# Designing a nanobody against a PqqD family protein

How can a binder grip a surface that is partly acidic and partly oily? This site on a PqqD family protein sets glutamates and aspartates alongside leucine, methionine and aromatic side chains. Covering nonpolar groups is generally favorable, but each buried polar group gives up water and needs a new partner.

No assay lies behind what follows: all structures and effects on binding are a model's predictions.

Target sequence: MKLAVEMAVMELDGEISAVAVGEDSAKFRGMLRLNETAAEIVRMLAEDTTFEQMHKALCEQYDESAPEEIAAMLTDFLKQLDTEGLLAV

Starting nanobody: DVQLVESGGGLVQPGGSLRLSCAASGFSFRLYTMGWFRQAPGKEREFIGAIGNSGSRAYYAVSEKGRFTISRDNSKNTLYLQMNSLRPEDTAVYYCAAPPPGIVPRSDPGKYNYWGQGTLVTVSS

A model of the two together, with the target as the first chain:
Amino acid sequence: MKLAVEMAVMELDGEISAVAVGEDSAKFRGMLRLNETAAEIVRMLAEDTTFEQMHKALCEQYDESAPEEIAAMLTDFLKQLDTEGLLAV
Amino acid sequence: DVQLVESGGGLVQPGGSLRLSCAASGFSFRLYTMGWFRQAPGKEREFIGAIGNSGSRAYYAVSEKGRFTISRDNSKNTLYLQMNSLRPEDTAVYYCAAPPPGIVPRSDPGKYNYWGQGTLVTVSS
């Protein structure tokens, strides 16, 4: 899976945002405001990856969190991206 | 089950200070953005501010900047609101809220899925 739209992740005034770039900017006109964890997930989705690869990376970074809670968070966030038409399988 | 429980509300005199807490459970708190809202009698729910999952990035409604400070302690699964220079107009029920993971919704209460029961703050002489 990967992003269906090429997006730039940028930080301005301490806020993290993702916006569509290039010709794909006509497909998605909004801005996603992301927390730090969501920005990492969006960066991993810049190229084709799997749920298992993202889950492993997040578990290594957030070792104080239960793996099943990280999986639930990741599942929910991926569903949000899919609902917005931003996820390609 | 996600639970959010506010505490620390009460009666305070004008010019006073109060620190509210929000105890979170049932999810990996440190991965989620958190927000504070309030609702005065007869008014719609009003955004106070939000804080990113690390606690290093806080965002405030323009009207509340300078008097209120949002913080969090991820080791205690607790969100805080420090309120200073309180005025009678700050009398309201104060709520903590959590959106779906990852996104930082600004002032839109419709983007927050989980809400505490609220804690009453009364500012009166």

Residues are numbered sequentially along each chain, not by an antibody scheme. CDR1, CDR2 and CDR3 are the nanobody's binding loops. Each trial applies script-chosen mutations to the current lead, initially the starting nanobody, and is judged against that lead.

Trial 1. Y32W in CDR1 is combined with I103D in CDR3, and predicted affinity falls. Binder Tyr32 only grazes target Asn35 and Met73, while binder Ile103 rests against target Phe77. The variant cannot be placed reliably. A carboxylate is plausibly a poor neighbor for that ring, but the bulkier tryptophan may also contribute.

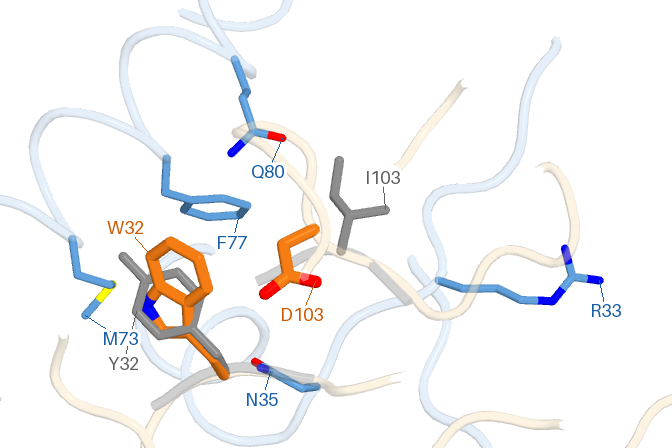
I103D and Y32W, laid onto the earlier pose near target Asn35, Met73 and Phe77, with old side chains gray, new ones orange and target residues blue. These views use one predicted model apiece and draw its polar contacts as dashes; the description keeps to bonds found in a majority of the models.

Trial 2. P101S in CDR3 leaves predicted affinity about the same. The proline touches target Met73 and Asp76, and its backbone hydrogen-bonds to target Gln80. Serine trades the Met73 contact for target Phe77 and still bonds to Gln80, against which binder Ile103 now also packs. The exchange appears even, and the current lead stays.

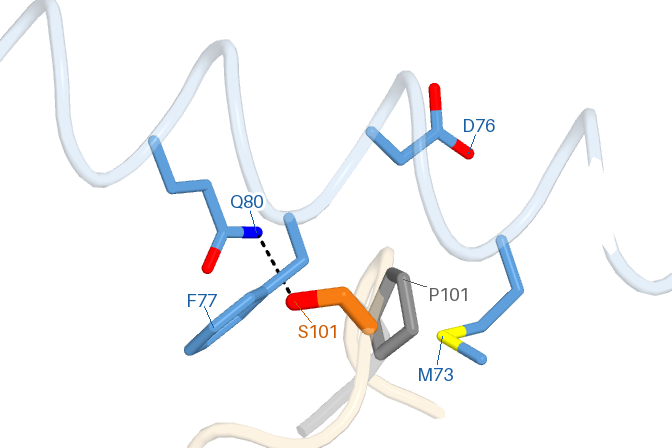
P101S beside target Met73, Asp76, Phe77 and Gln80.

Trial 3. With P100A, also in CDR3, the modelled interaction is essentially unchanged. Proline only brushes target Gln80, and alanine lies just as lightly against target Asp76 and Gln80. Neither side chain seems to contribute much, and proline is retained.

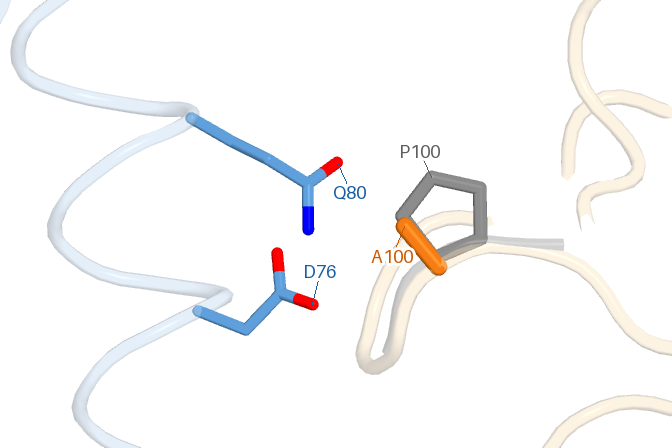
P100A near target Asp76 and Gln80.

Trial 4. S56N in CDR2 and G102N in CDR3 make the nanobody less likely to bind, by the model. Binder Ser56 scarcely reaches target Glu36, but binder Gly102 forms a backbone-to-backbone hydrogen bond with target Asn35. No dependable pose emerges. Adding a side chain to glycine may obstruct this close approach, though neither mutation is tested alone.

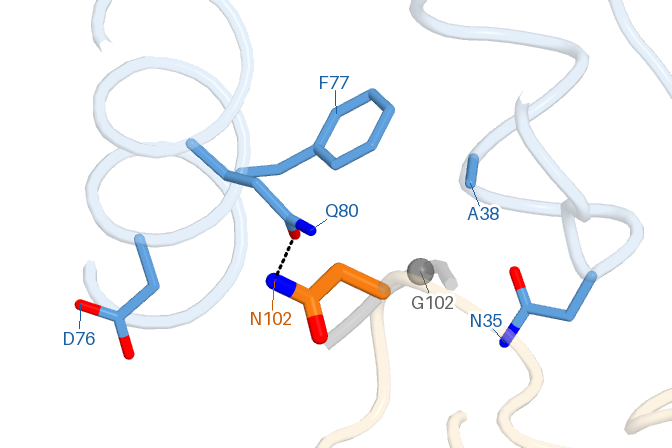
G102N among target Asn35, Ala38, Phe77 and Gln80.

Trial 5. After V104D in CDR3, predicted affinity holds roughly steady. Aspartate keeps valine's backbone hydrogen bond to target Arg33 and its packing with target Arg33 and Leu34, losing the contact with Asn35. The main chain probably matters most here. The mutation is not carried forward.

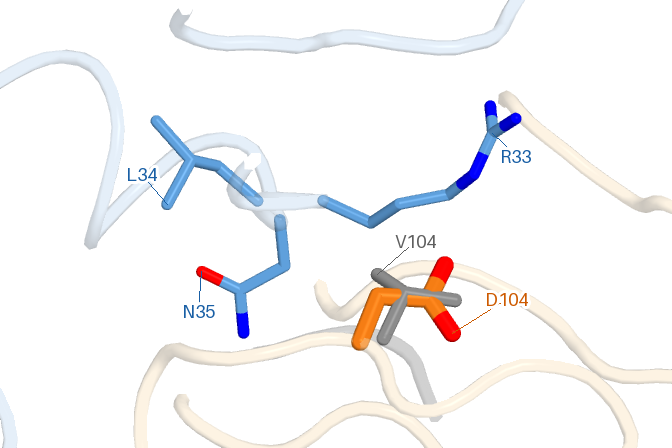
V104D alongside target Arg33, Leu34 and Asn35.

Trial 6. N53A shortens a CDR2 side chain, and predicted affinity falls sharply. The asparagine lies against target Asn35 and hydrogen-bonds to target Thr37 and the backbone of Glu36. The variant has no trustworthy pose, which suggests that the amide, with bonding groups that a methyl lacks, helps anchor the binder.

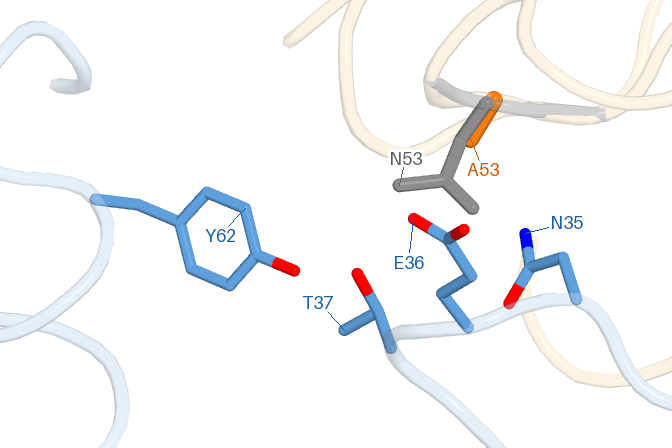
N53A, laid onto the earlier pose near target Asn35, Glu36 and Thr37.

Trial 7. With L31Y in CDR1, the modelled interface deteriorates. Leucine nestles among target Tyr62, Ile70 and Met73, with its backbone bonded to target Asn35. Tyrosine may be too long and rigid for this space, although its contacts are unknown because the variant's placement is uncertain.

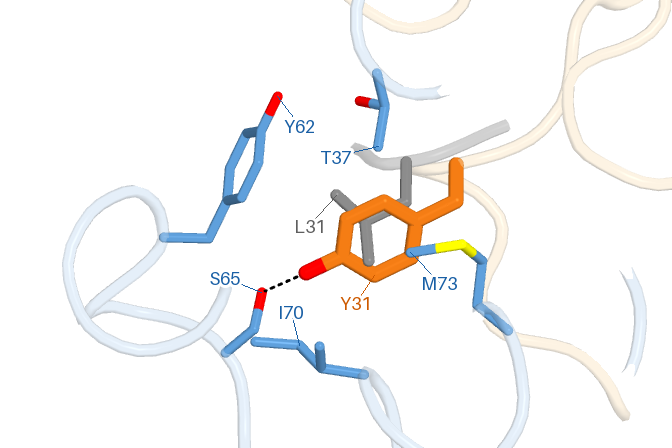
L31Y near target Tyr62, Ile70 and Met73.

Trial 8. R57S in CDR2 is paired with P99L in CDR3, and predicted affinity rises. The arginine forms salt bridges with target Glu11 and Glu36, whereas serine merely touches target Gly14. Leucine grazes target Asn35, where proline had no lasting contact. CDR1 also adjusts: binder Arg30 gains contacts with target Gln61 and Tyr62, while binder Leu31 loses target Asn35 and Ile70. Exposed salt bridges can be worth little in water, but neither mutation can be credited alone. Both enter the current lead.

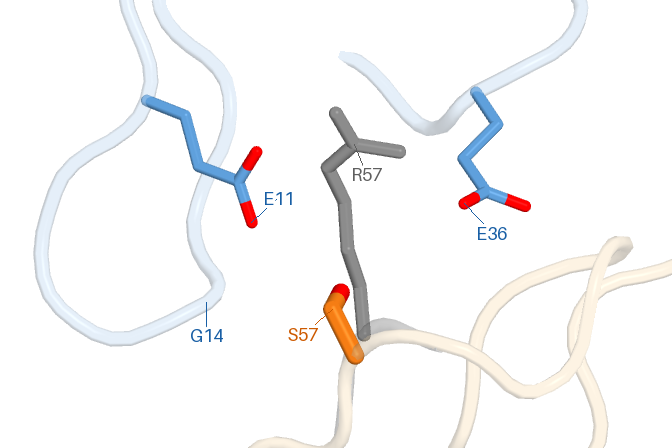
R57S near target Glu11, Gly14 and Glu36, with the old binder laid onto the new pose.

Trial 9. When CDR1 takes S28T and R30V, the modelled interaction gets weaker. Threonine keeps serine's hydrogen bonds to target Glu69 but loses that to target Ser65. Valine still touches target Tyr62, yet lacks arginine's salt bridge to target Glu64 and its bond to the Gln61 backbone. Either loss could explain the result.

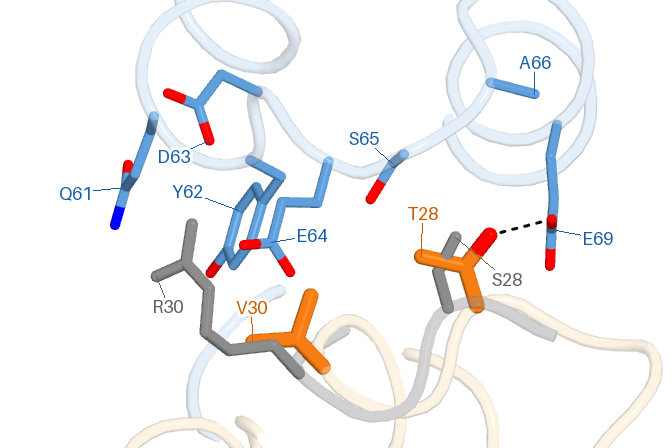
S28T and R30V beside target Gln61, Tyr62, Glu64, Ser65 and Glu69.

Trial 10. S28R in CDR1 makes predicted affinity decrease steeply. Serine hydrogen-bonds to target Ser65 and Glu69, and with arginine the model finds no convincing arrangement. Although a positive charge might seem suited to this acidic region, the position probably needs a small side chain.

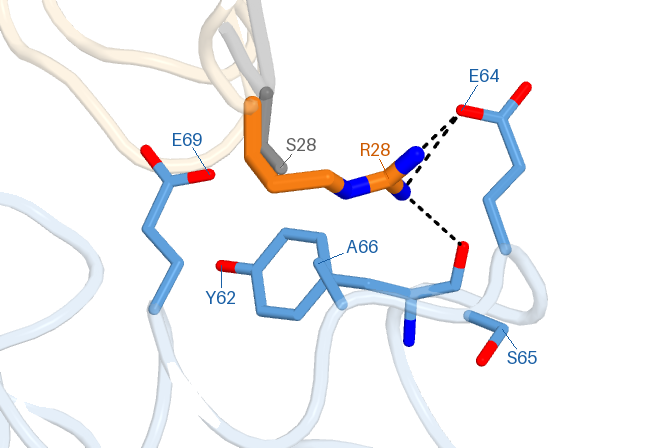
S28R near target Glu64, Ser65 and Glu69.

Trial 11. S57R in CDR2 accompanies P101L in CDR3, and predicted affinity decreases. The restored arginine again pairs with target Glu11 and Glu36. Leucine keeps proline's contacts with target Thr37 and Met73 and adds Phe77. These gains do not explain the decline, and they show that added contacts need not help.

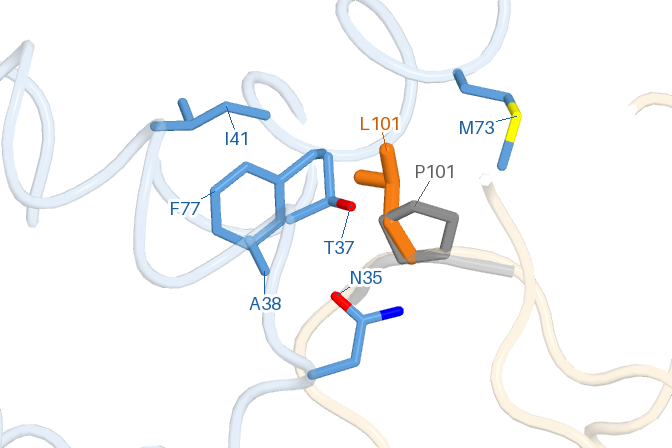
P101L among target Thr37, Met73 and Phe77.

Trial 12. With R30S in CDR1 and I103R in CDR3, the nanobody is far less likely to bind, by the model. In the current lead, binder Arg30 pairs with target Glu64, and binder Ile103 sits among target Leu32, Phe77, Gln80 and Leu81. The variant's pose is unresolved. Removing the salt bridge and putting charge into a largely nonpolar patch are both plausible costs.

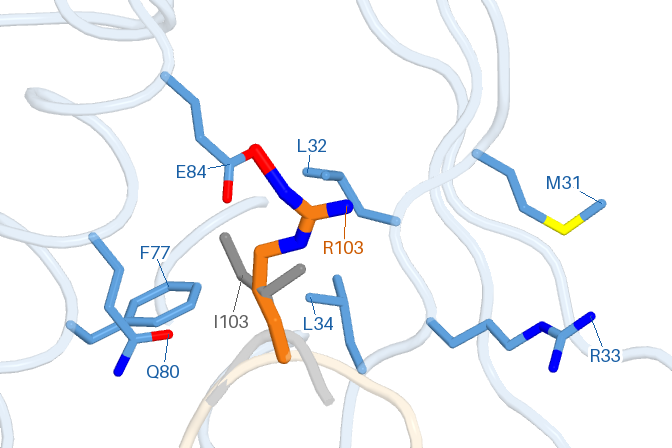
I103R near target Leu32, Phe77, Gln80 and Glu84.

Trial 13. P105T replaces a CDR3 proline, and the modelled interface improves. Neither residue makes lasting contact with the target, and binder Ile103 loses its contact with target Leu81, so the contacts offer no explanation. Releasing proline's backbone constraint may let the loop settle more comfortably. Thr105 joins the current lead.

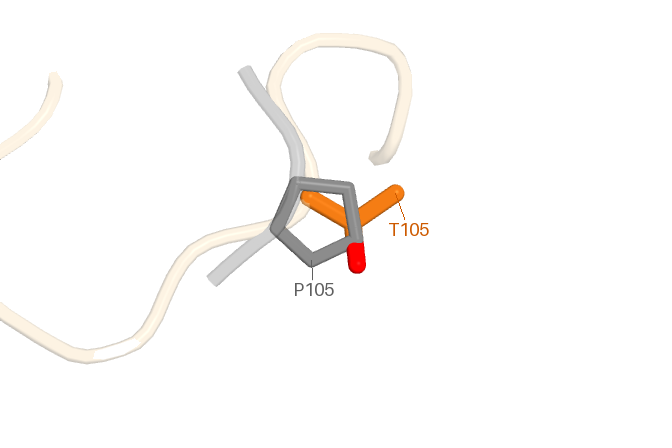
P105T, with no target residue close enough to be drawn.

Trial 14. With R30F in CDR1, the modelled interaction gets much weaker. Phenylalanine lies against target Tyr62 and Glu64 as arginine does, but forms neither the Glu64 salt bridge nor the hydrogen bond to the backbone of target Gln61. This isolated mutation suggests that arginine's charged, hydrogen-donating tip matters more than its bulk.

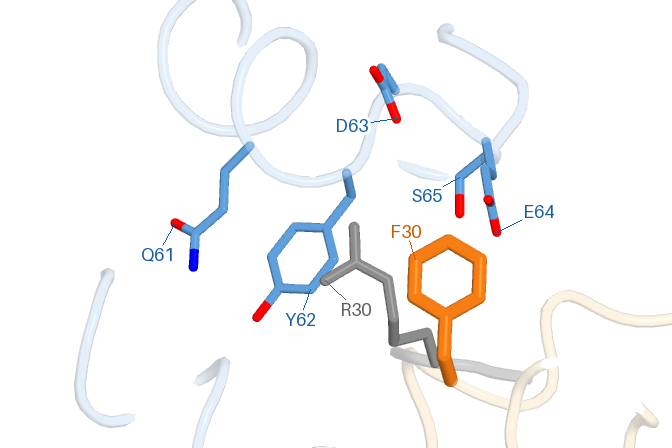
R30F beside target Gln61, Tyr62 and Glu64.

Trial 15. CDR3 receives P101L and R106T, and predicted affinity falls. Leucine extends proline's packing to target Ala38 and Phe77, but binder Gly102 loses a backbone hydrogen bond to target Asn35. Threonine gives up arginine's salt bridge to target Glu15 and its bond to target Gly14. P101L also accompanies the decline in trial 11, which casts suspicion on it without isolating it.

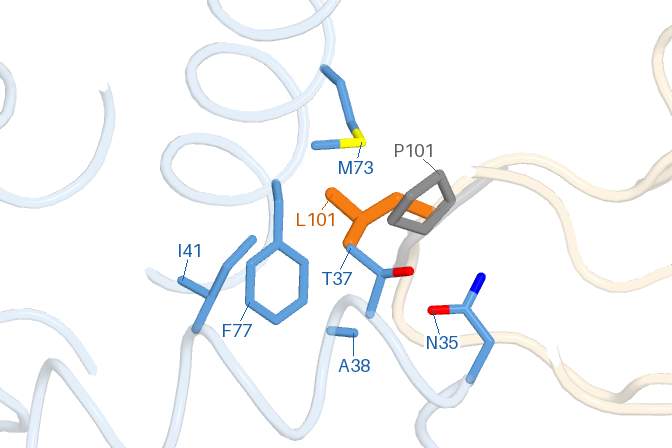
P101L among target Asn35, Thr37, Ala38, Met73 and Phe77.

Trial 16. N53H puts a ring into CDR2, and the modelled interface deteriorates. Histidine keeps asparagine's contacts with target Glu36 and adds a hydrogen bond there, but loses the bond to target Thr37. The new bond apparently cannot compensate for the old.

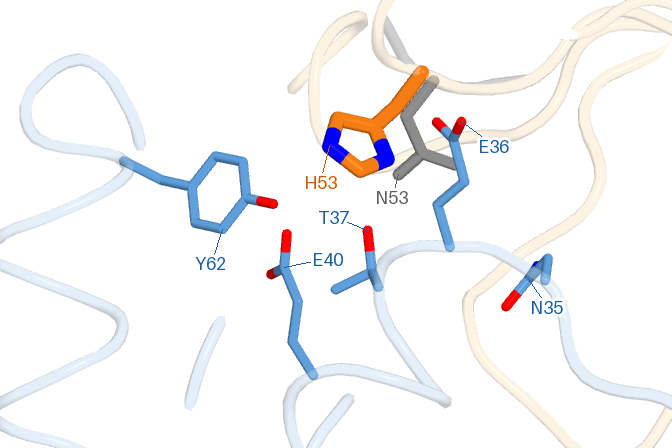
N53H near target Glu36, Thr37 and Tyr62.

Trial 17. Combining N53I in CDR2 with V104D in CDR3 makes predicted affinity fall steeply. Isoleucine reaches target Tyr62 but loses the hydrogen bond to target Thr37, and binder Arg30 loses its bond to target Gln61. Aspartate keeps the backbone bond to target Arg33, packing there instead of on Leu34. Since V104D is neutral in an earlier lead, N53I is the likelier cause.

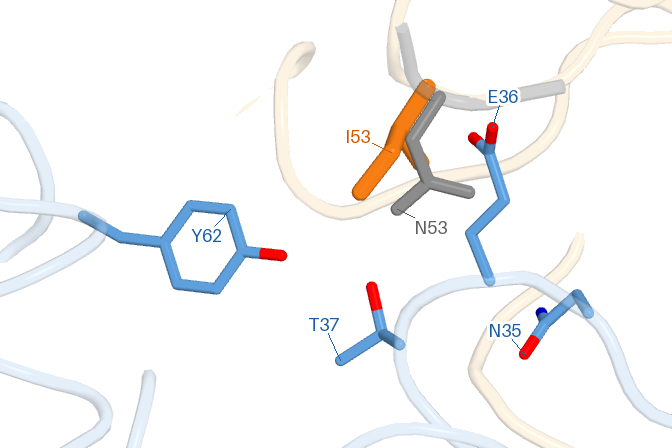
N53I beside target Asn35, Glu36, Thr37 and Tyr62.

Trial 18. With R106L and N113K, both in CDR3, predicted affinity increases greatly. Leucine surrenders arginine's salt bridge to target Glu15 and only skims target Gly14 and Asn35. Binder position 113 has no persistent target contact before or after. Elsewhere, binder Tyr59 settles against target Gly14 and Glu15, and binder Thr33 hydrogen-bonds to target Asn35, while binder Val104 leaves target Leu34. The benefit may therefore be indirect, and it cannot be assigned to either mutation. Both are carried forward.

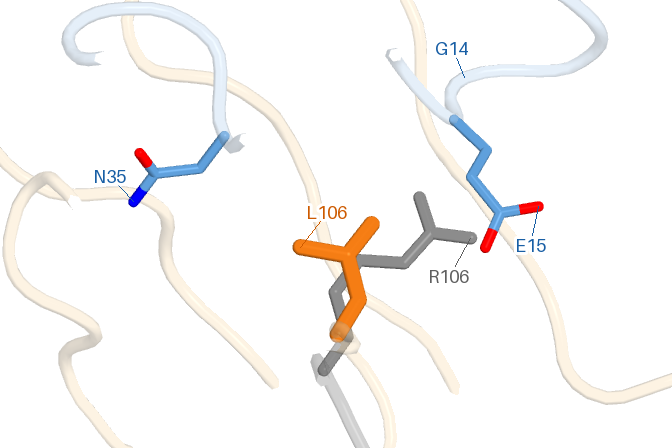
R106L near target Gly14, Glu15 and Asn35.

Trial 19. N53I and S56A in CDR2 make the modelled interaction much weaker. Isoleucine again exchanges the bond to target Thr37 for contact with target Tyr62, and alanine loses serine's faint contact with target Glu36. Hydrogen bonds from binder Arg30 to target Gln61 and from binder Ser54 to target Glu36 also disappear. The other substitutions at position 53 point to N53I, though S56A may contribute.

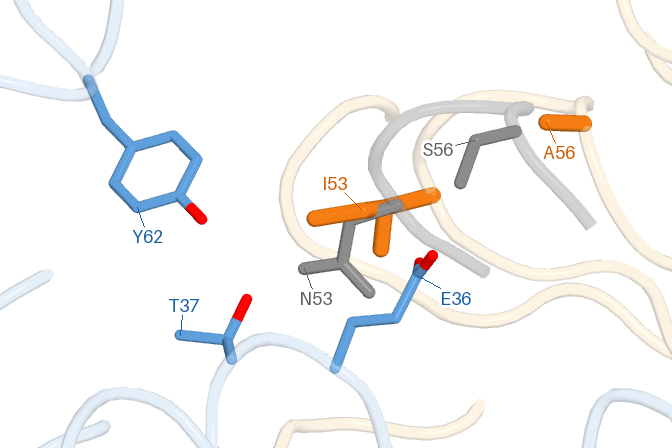
N53I and S56A beside target Glu36, Thr37 and Tyr62.

The best design is the lead from trial 18, which carries R57S, P99L, P105T, R106L and N113K. Its predicted affinity is far above that of the starting nanobody, and its interface is modelled with confidence.

Final sequence: DVQLVESGGGLVQPGGSLRLSCAASGFSFRLYTMGWFRQAPGKEREFIGAIGNSGSSAYYAVSEKGRFTISRDNSKNTLYLQMNSLRPEDTAVYYCAALPPGIVTLSDPGKYKYWGQGTLVTVSS

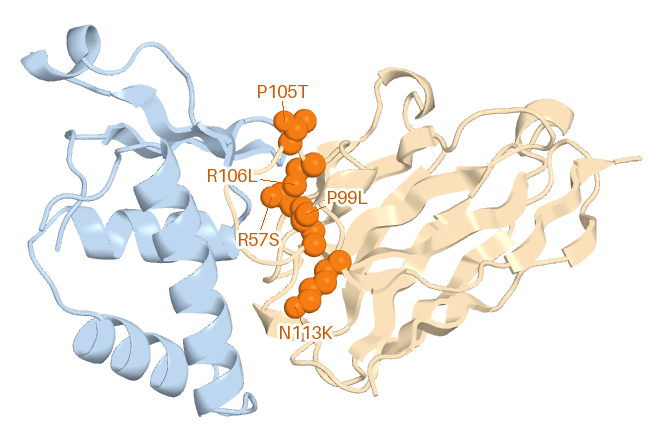
The whole final complex, with the target pale blue, the binder pale orange and side chains that differ from the start as orange spheres.

Against this target, the predictions favor precisely placed polar groups. Binder position 53 prefers asparagine, hydrogen-bonded to target Thr37, over alanine, histidine or isoleucine. Binder position 30 prefers arginine, which reaches target Glu64 and the Gln61 backbone. At binder position 28, a small serine suits target Ser65 and Glu69.

The modelled interface also rests on a close backbone fit, with binder Gly102 bonded to target Asn35 and binder Val104 to target Arg33. Moderate nonpolar side chains complete it: binder Leu31 against target Tyr62, binder Pro101 against target Met73, and binder Ile103 against target Leu32 and Leu81. The predictions disfavor tyrosine at binder position 31 and, less certainly because those mutations come in pairs, extra bulk at 101 or 102 and charge at 103.

Despite the site's acidity, the predictions do not favor arginine everywhere. The best design keeps it at binder position 30, avoids it at 28, and does without its salt bridges at 57 and 106.